A tryptophan on a helix, with a second tryptophan beside it and glutamates nearby, marks the binding site on this target, a sulfurtransferase from Pseudomonadota. The binder is a nanobody. All structures and binding effects described here are model predictions, and experiments might show something different.

The target sequence, possibly one domain of the protein: MVPGRGRGVETVSDESSQLYVAGEPISLDAEGFLVDREHWFPEVAEALADRDGVQLGEDHWWLIEFVRDHHARYGNPPLMRVVVAEYRKRRPDSRGSRDLYRLFPDGPVREACRYGGLPKPDWCI

The starting nanobody: EVQLQESGGGLVQAGGSLRLSCAASGRISRYMYMGWFRQAPGKEREFVAEIMIHAGTTYYADSVKGRFTISRDNAKNTVYLQMNSLKPEDTAVYYCAAGRSSSGEYDYWGQGTQVTVSS

Predicted complex (target, then binder):
């Protein structure tokens, strides 16, 4: 018996899709990244993660906030090595990248950027 | 629009403790961070503490590290400042503030609550 959830939001687009979050239309590209980053707010991250079957906890949010701050400062995503080092300051018992991939199976930096309304990273970790 | 209301201020002797509360009229989950600032007579407003609403990460001014603890209760839309080992120099009006999404700016402010620490 598969306990998965069905699709809950209808999308109507030829090159992108829309997601409705708190009554606001949020446009996504084919890979699920926001088309207009100015439309992001925290509930958008929750809605994107929900589509993937991911419930955002404090550690997910830490990385989302980290990549958003990094982008604001430097205009690009952080390297995975930098993320692992900073995560270990938060979680000294962390097993490094393994714990981050457990949180974000499709890539910690990539998915944190996607949930955080940021552009797709060039190196997609 | 959200309103922030501080409470829990008062007069306390040095070495004592107080807990400040900041109740928001709306959901605090809409904000990225909330914090506490203080302003003593004749001084500029200064940063005290900040909490990232979703991740729970906290930040403190050096002058209060180890003595003050910021926390939040998302279900009650409230942020707290537990102040221990109070000193006369902590005397100030304490303000709650919230920021939505930018690099450290605070868009919403409470009216303040007076904390007076007697020697």
């Amino acid at each position: 018996m598969v306990p998965g959830r069905g699709r809950g939001v209808e999308t109507v687009s030829d090159e992108s899709s829309q997601l409705y979050v708190a009554g606001e239309p949020i446009s996504l590209d084919a890979e699920g990244f926001l088309v207009d980053r100015e439309h992001w707010f925290p509930e958008v991250a929750e809605a994107l993660a929900d589509r993937d079957g991911v419930q955002l906890g404090e550690d997910h949010w830490w990385l989302i906030e980290f990549v958003r701050d990094h982008h604001a400062r430097y205009g690009n995503p952080p390297l995975m090595r930098v993320v692992v080092a900073e995560y270990r300051k938060r979680r000294p018992d962390s097993r490094g990248s393994r714990d981050l991939y457990r949180l974000f199976p499709d890539g910690p930096v990539r998915e944190a950027c996607r949930y955080g309304g940021l552009p797709k990273p060039d190196w997609c970790i | 629009e959200v309103q922030l209301q501080e409470s829990g201020g008062g007069l306390v002797q040095a070495g004592g403790s107080l807990r400040l509360s900041c109740a928001a009229s709306g959901r605090i989950s809409r904000y990225m961070y909330m914090g506490w600032f203080r302003q003593a007579p004749g001084k500029e407003r200064e940063f005290v503490a900040e909490i990232m609403i979703h991740a729970g990460t906290t930040y403190y001014a050096d002058s209060v590290k180890g003595r003050f603890t910021i926390s939040r209760d998302n279900a009650k839309n409230t942020v707290y400042l537990q102040m221990n080992s109070l000193k006369p120099e902590d005397t100030a009006v304490y303000y709650c503030a919230a920021g939505r999404s930018s690099s450290g700016e605070y868009d919403y402010w409470g009216q303040g609550t007076q904390v007076t620490v007697s020697s």

Numbering runs sequentially along each chain and follows no antibody scheme. The central tryptophan is Trp61. In the starting nanobody, Met32 of CDR1 rests on target Trp40 and Glu65. In CDR2, Met52 also touches Glu65, His54 lies against Pro42 and Trp61, Ala55 meets Trp61 and Trp62, and Thr57 hydrogen-bonds to Arg90. Framework Arg72 forms a salt bridge with target Glu58. Every change is made in the nanobody, and each mutant is compared with the reference, the best design up to that point.

His54→Asn is predicted to diminish binding. The histidine ring lies against target Pro42 and Trp61, whereas the asparagine mutant cannot be placed reliably. A small amide may be a poor substitute for the ring on this nonpolar patch.

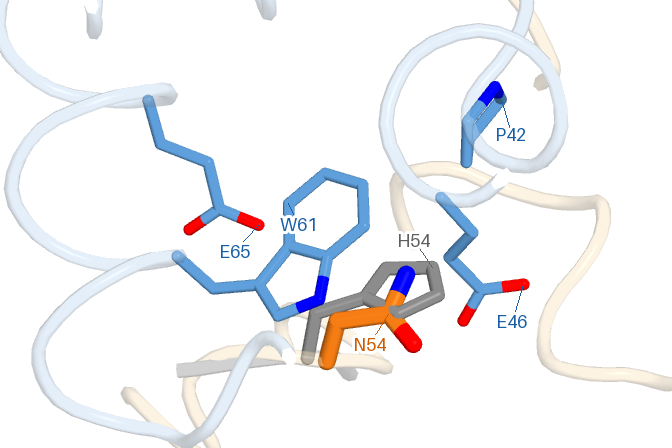
His54→Asn, with the old side chain in gray, the new one in orange, and target Pro42, Glu46, Trp61 and Glu65 in blue. Each close-up shows one of several predicted models, with close polar atoms joined by dashes; the description keeps to bonds found in a majority of the models.

Thr57→Asp is predicted to boost binding. Threonine offers target Arg90 a hydrogen bond, while aspartate settles against it and forms a salt bridge. Pairing opposite charges is the likely source of the gain, and this mutant becomes the reference.

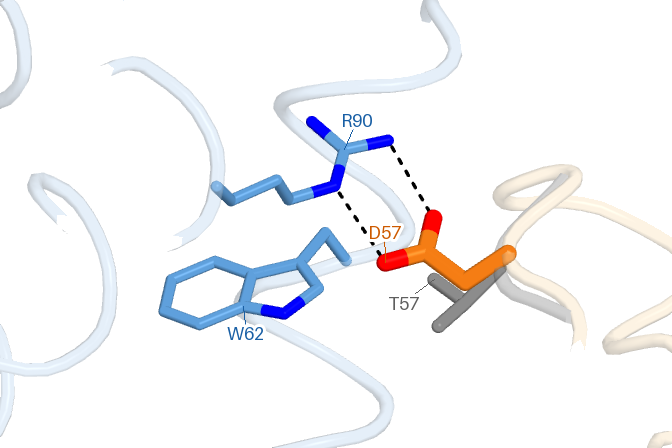
Thr57→Asp beside target Trp62 and Arg90.

A mutant combining Ser29→Tyr, Asp57→Thr and Ser102→Gln scores below the reference. In CDR1, Ser29 only grazes the target, but tyrosine reaches Ala22, Phe41 and Glu43. Binder Arg27 also pairs with target Glu24, and Met32 reaches Pro42. However, the salt bridge to target Arg90 reverts to a hydrogen bond, and position 102 in CDR3 loses its hold on target Arg68. These losses appear to outweigh the added contacts.

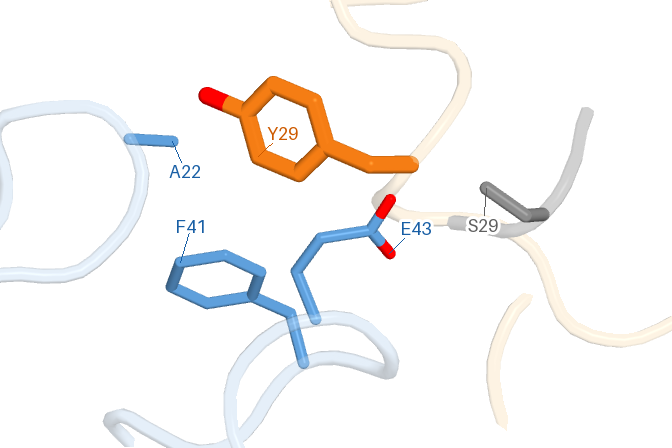
Ser29→Tyr near target Ala22, Phe41 and Glu43, with the old binder laid onto the new pose.

With Arg27→Tyr, His54→Thr and Ser102→Gly, the modelled interaction gets much weaker. Arg27 has no steady partner in the reference, but His54 covers target Pro42 and Trp61, and Ser102 hydrogen-bonds to the backbone of target Arg68. The mutant has no dependable pose, and the blame cannot be divided among the changes.

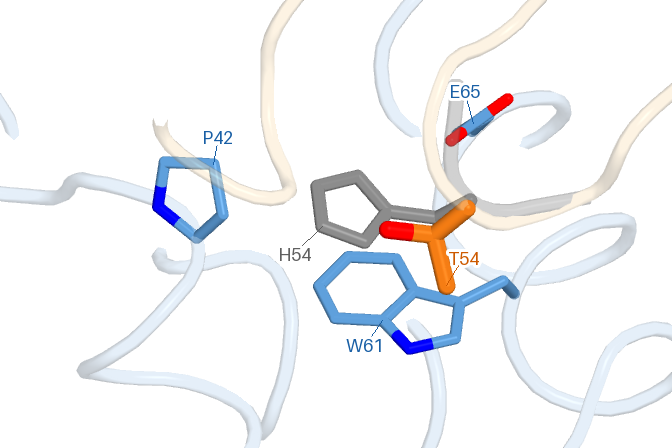
His54→Thr near target Pro42, Trp61 and Glu65, with the mutant laid onto the earlier design's pose.

His54→Arg is disfavored by the calculation. Arginine keeps the contacts with target Pro42 and Trp61 and adds a salt bridge to Glu46, so the contacts alone do not explain the result. Perhaps a compact ring fits here better than a long, flexible chain.

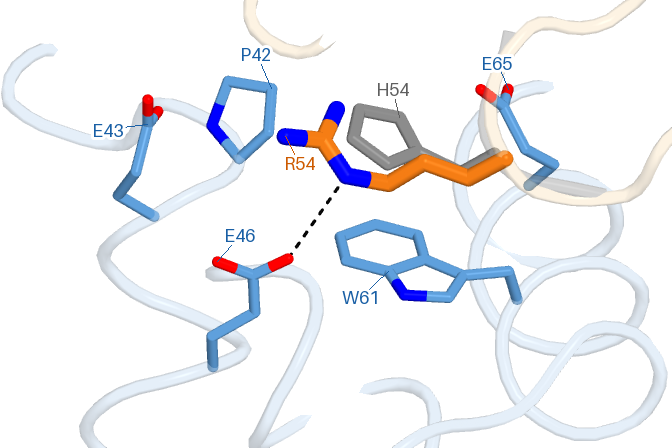
His54→Arg among target Pro42, Glu43, Glu46, Trp61 and Glu65.

Met32→Phe scores far below the reference. Methionine fits against target Trp40 and Glu65, but with phenylalanine no convincing complex emerges. Both side chains are hydrophobic, which suggests that shape matters: methionine can bend into a space that may exclude a rigid ring.

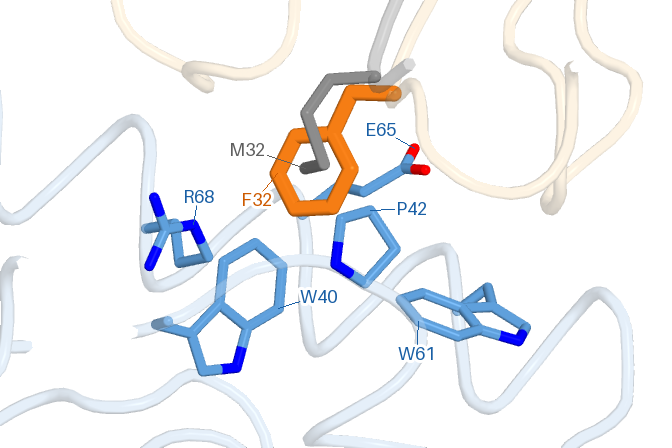
Met32→Phe with target Trp40, Pro42, Trp61, Glu65 and Arg68.

When Met52→Ser, Ser101→Lys and Ser102→Thr are made together, the modelled interaction gets stronger. Ser52 hydrogen-bonds to target Glu65, which methionine only leaned on. Position 101, previously without a steady partner, gains a salt bridge to target Glu38 and a hydrogen bond from its backbone to Arg68. Thr102 gives up the serine's hydrogen bond and merely skims the surface. Elsewhere, binder Met32 reaches Pro42, while binder Tyr33 touches Glu65 and hydrogen-bonds to Asp69. No single change can be credited, and all three enter the reference.

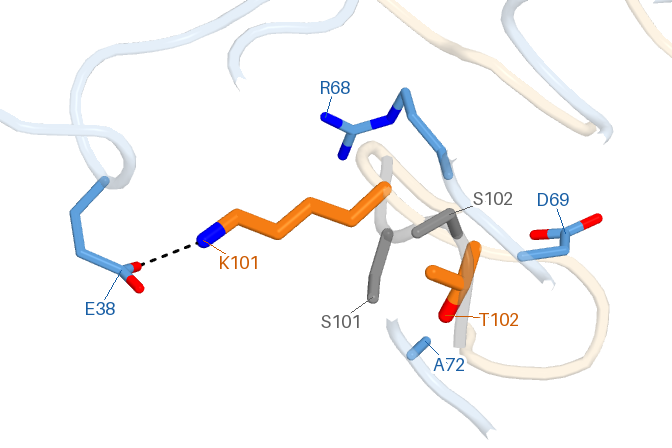
Ser102→Thr and Ser101→Lys near target Glu38, Arg68, Asp69 and Ala72.

Ser52→Asn is predicted to diminish binding sharply. Either side chain hydrogen-bonds to target Glu65, so the difference seems to lie with the neighbors. Binder Tyr33 switches its hydrogen bond from Asp69 to Glu65, and the backbone of binder Ala55 loses its bond to Glu65. A change can preserve its own contact while disturbing the network around it.

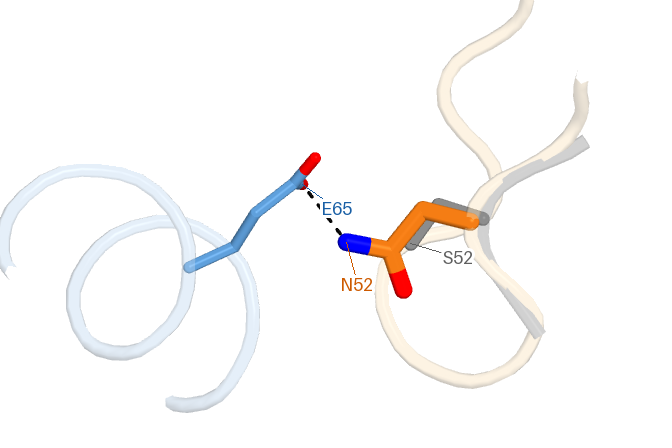
Ser52→Asn beside target Glu65.

The calculation strongly disfavors the combination of Arg30→Lys, Ala55→Gly and Asp57→Ile. Position 30 in CDR1 stays at the fringe of the interface. Glycine keeps the backbone bond to target Glu65 but lacks the methyl group that meets Trp61 and Trp62. Isoleucine touches Trp62 at the cost of the Arg90 salt bridge, and binder Tyr33 loses its contacts with Glu65 and Asp69. Any of these losses could contribute.

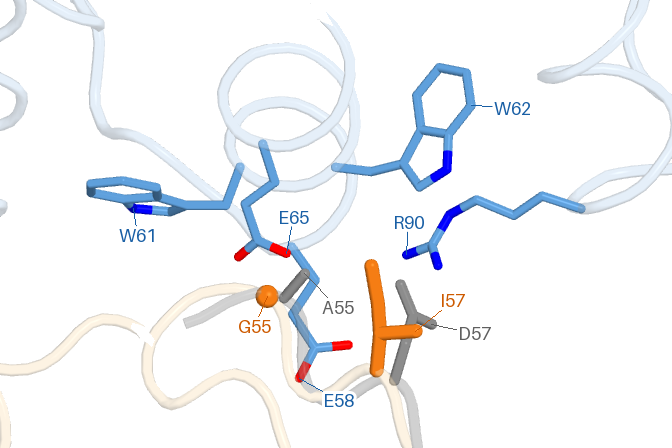
Ala55→Gly and Asp57→Ile with target Glu58, Trp61, Trp62, Glu65 and Arg90.

The mutant carrying His54→Leu, Asp57→Ser and Lys101→Trp scores far below the reference. Leucine retains target Trp61 but not Pro42, and serine cannot form the salt bridge to Arg90. The pose shifts, with Trp101 leaving the lysine's partners, Glu38 and Arg68, for target Trp40, Pro42, Trp61 and Glu65. Binder Arg30 and Tyr31 gain contacts, but Met32 loses its packing, as though the tryptophan competes for the same surface.

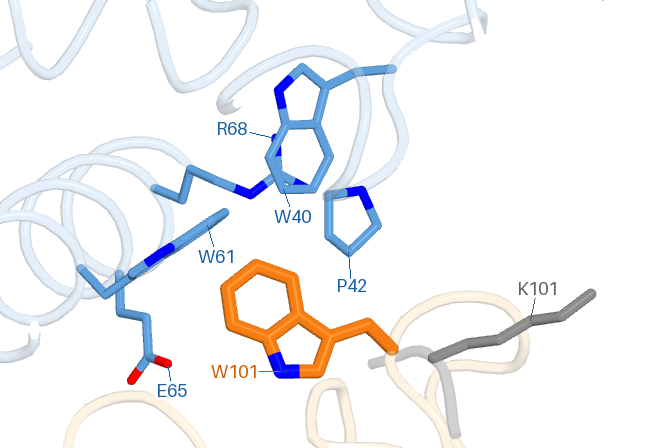
Lys101→Trp near target Trp40, Pro42, Trp61, Glu65 and Arg68, with the old binder laid onto the new pose.

Tyr31→Asp makes the modelled interaction much weaker. This CDR1 tyrosine only brushes target Pro42, so its contacts do not explain why the mutant lacks a reliable pose. The ring may support the loop, or the acidic target surface may repel aspartate.

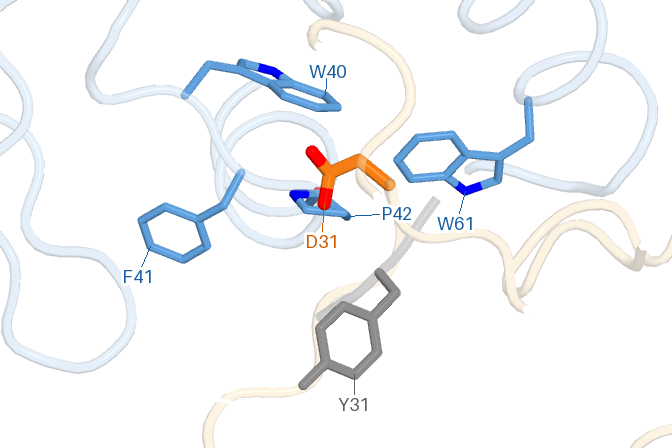
Tyr31→Asp near target Trp40, Phe41, Pro42 and Trp61, with the mutant laid onto the earlier design's pose.

Ser103→Arg is favored by the calculation. This CDR3 serine bonds to target Asp69 through its backbone, whereas arginine lies along Asp69 and forms salt bridges with both it and Glu65. Binder Lys101 also gains contacts with Trp40 and the backbone of Glu38. The charge pairing apparently outweighs the loss of the hydrogen bonds from binder Tyr33 to Asp69 and from Ala55 to Glu65. Arg103 joins the reference.

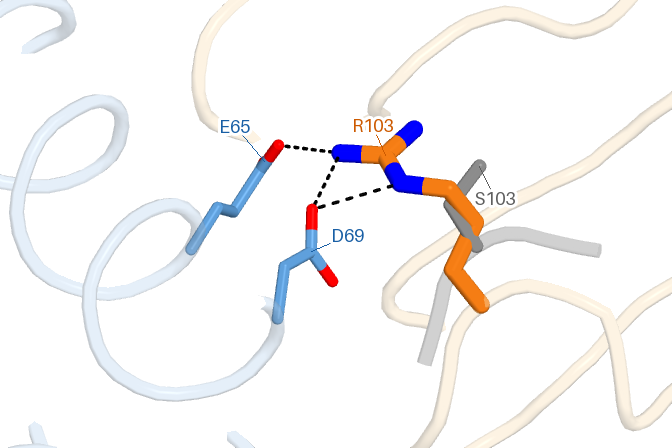
Ser103→Arg beside target Glu65 and Asp69.

Together, Tyr33→Arg, Thr102→Lys and Arg103→Phe are predicted to diminish binding greatly. Position 33 loses its contact with target Glu65, and neither new basic residue finds a steady partner. Phenylalanine rests on target Asp69 and Ala72 but cannot replace the arginine's salt bridges. Adding positive charge nearby does not seem to make up for removing it from a position that reaches the acids.

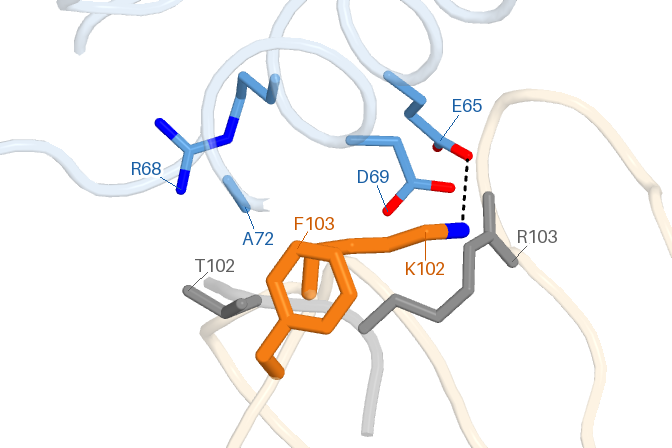
Arg103→Phe and Thr102→Lys with target Glu65, Arg68, Asp69 and Ala72.

His54→Ala scores below the reference. Alanine still touches target Trp61 but no longer reaches Pro42, and binder Arg103 loses its packing against Asp69. Taken with the asparagine and arginine mutants, this suggests that the patch suits the size and shape of histidine.

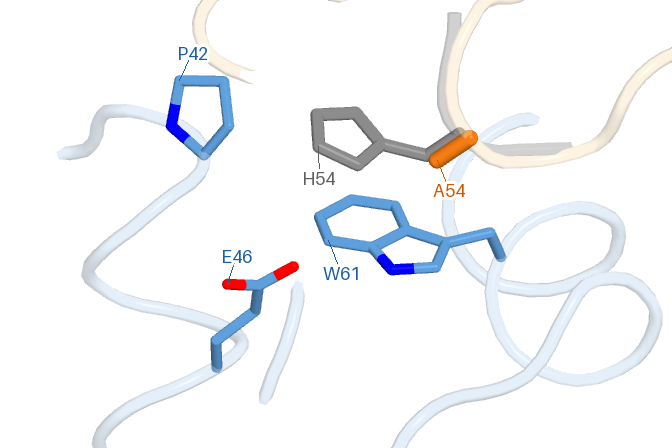
His54→Ala near target Pro42, Glu46 and Trp61.

Lys101→Leu leaves predicted binding about the same. Leucine gives up the hydrogen bonds to the backbone of target Glu38 and Trp40, and binder Arg103 no longer lies against Asp69. Yet leucine keeps the packing on Trp40 and the backbone bond to Arg68, which may matter more here than charge. The reference retains lysine.

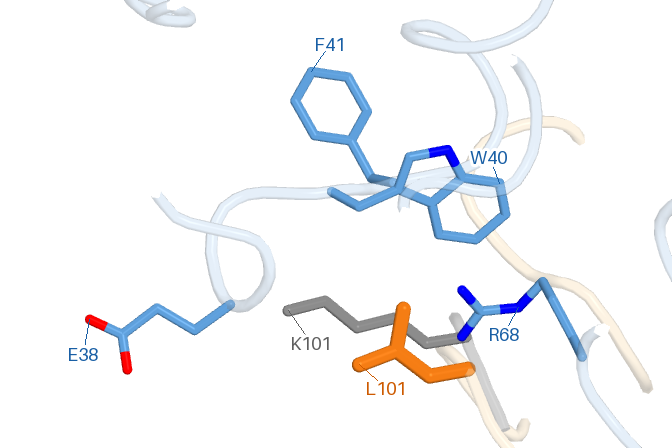
Lys101→Leu with target Glu38, Trp40, Phe41 and Arg68.

With Ser52→His, the modelled interaction gets weaker. Histidine keeps the hydrogen bond to target Glu65 and also presses against it, and binder Ala55 regains its backbone bond there. However, binder Tyr33 and Arg103 lose their contacts with that glutamate, and Arg103 ends up near the like charge of target Arg73. As with asparagine, the cost seems to fall on the neighbors.

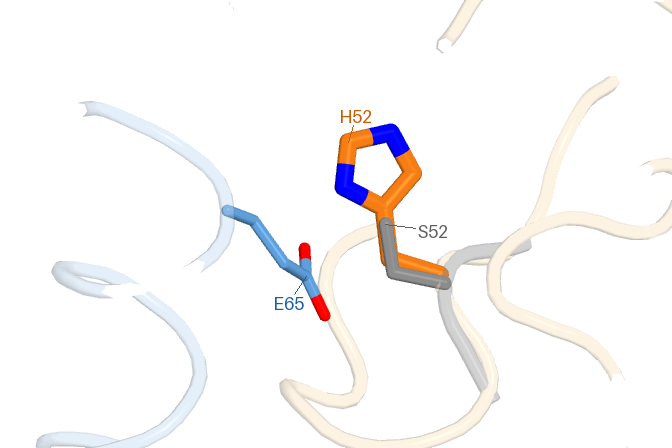
Ser52→His beside target Glu65.

The combination of Tyr31→Arg, Ser52→Gly and Ala55→Pro is heavily disfavored by the calculation. It removes the ring beside target Pro42 and the hydroxyl that bonds to Glu65, and it constrains the backbone where alanine meets Trp61, Trp62 and Arg90. No trustworthy pose results, so the individual effects remain unknown.

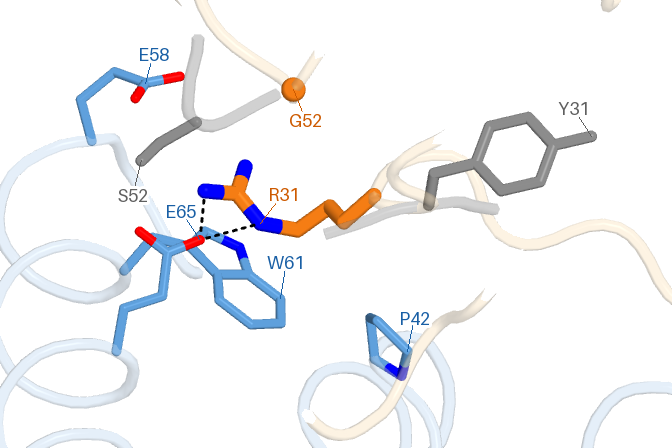
Tyr31→Arg and Ser52→Gly with target Pro42, Glu58, Trp61 and Glu65.

The best design overall carries Met52→Ser, Thr57→Asp, Ser101→Lys, Ser102→Thr and Ser103→Arg. It scores far above the starting nanobody, and its interface is predicted with confidence.

Its sequence: EVQLQESGGGLVQAGGSLRLSCAASGRISRYMYMGWFRQAPGKEREFVAEISIHAGDTYYADSVKGRFTISRDNAKNTVYLQMNSLKPEDTAVYYCAAGRKTRGEYDYWGQGTQVTVSS

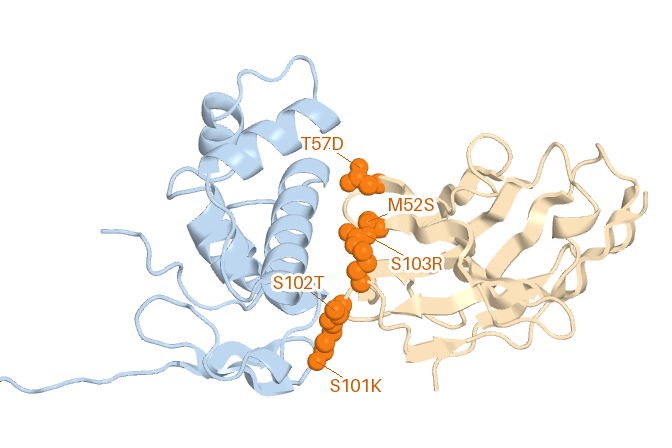
The whole final complex, with the target in pale blue, the binder in pale orange, and the side chains that differ from the start as orange spheres.

Against this target, the predictions favor closely fitted packing bordered by well-placed charges. The target's Trp40, Pro42, Trp61 and Trp62 are covered by a flexible methionine at binder position 32, a histidine ring at 54 and a small alanine at 55. Lysine and leucine serve about equally at 101, against Trp40. The best-supported gains are an aspartate at 57 facing target Arg90 and an arginine at 103 spanning Glu65 and Asp69, while framework Arg72 pairs with Glu58. Serine at 52 bonds to Glu65 and appears to let binder Tyr33 and Arg103 share it.

The predictions argue against phenylalanine at 32, aspartate in place of Tyr31, asparagine or histidine at 52, and the tested replacements for His54. They also disfavor the mutants that trade the salt bridges at 57 or 103 for added hydrophobic contact, so a new contact should always be weighed against the ones it displaces.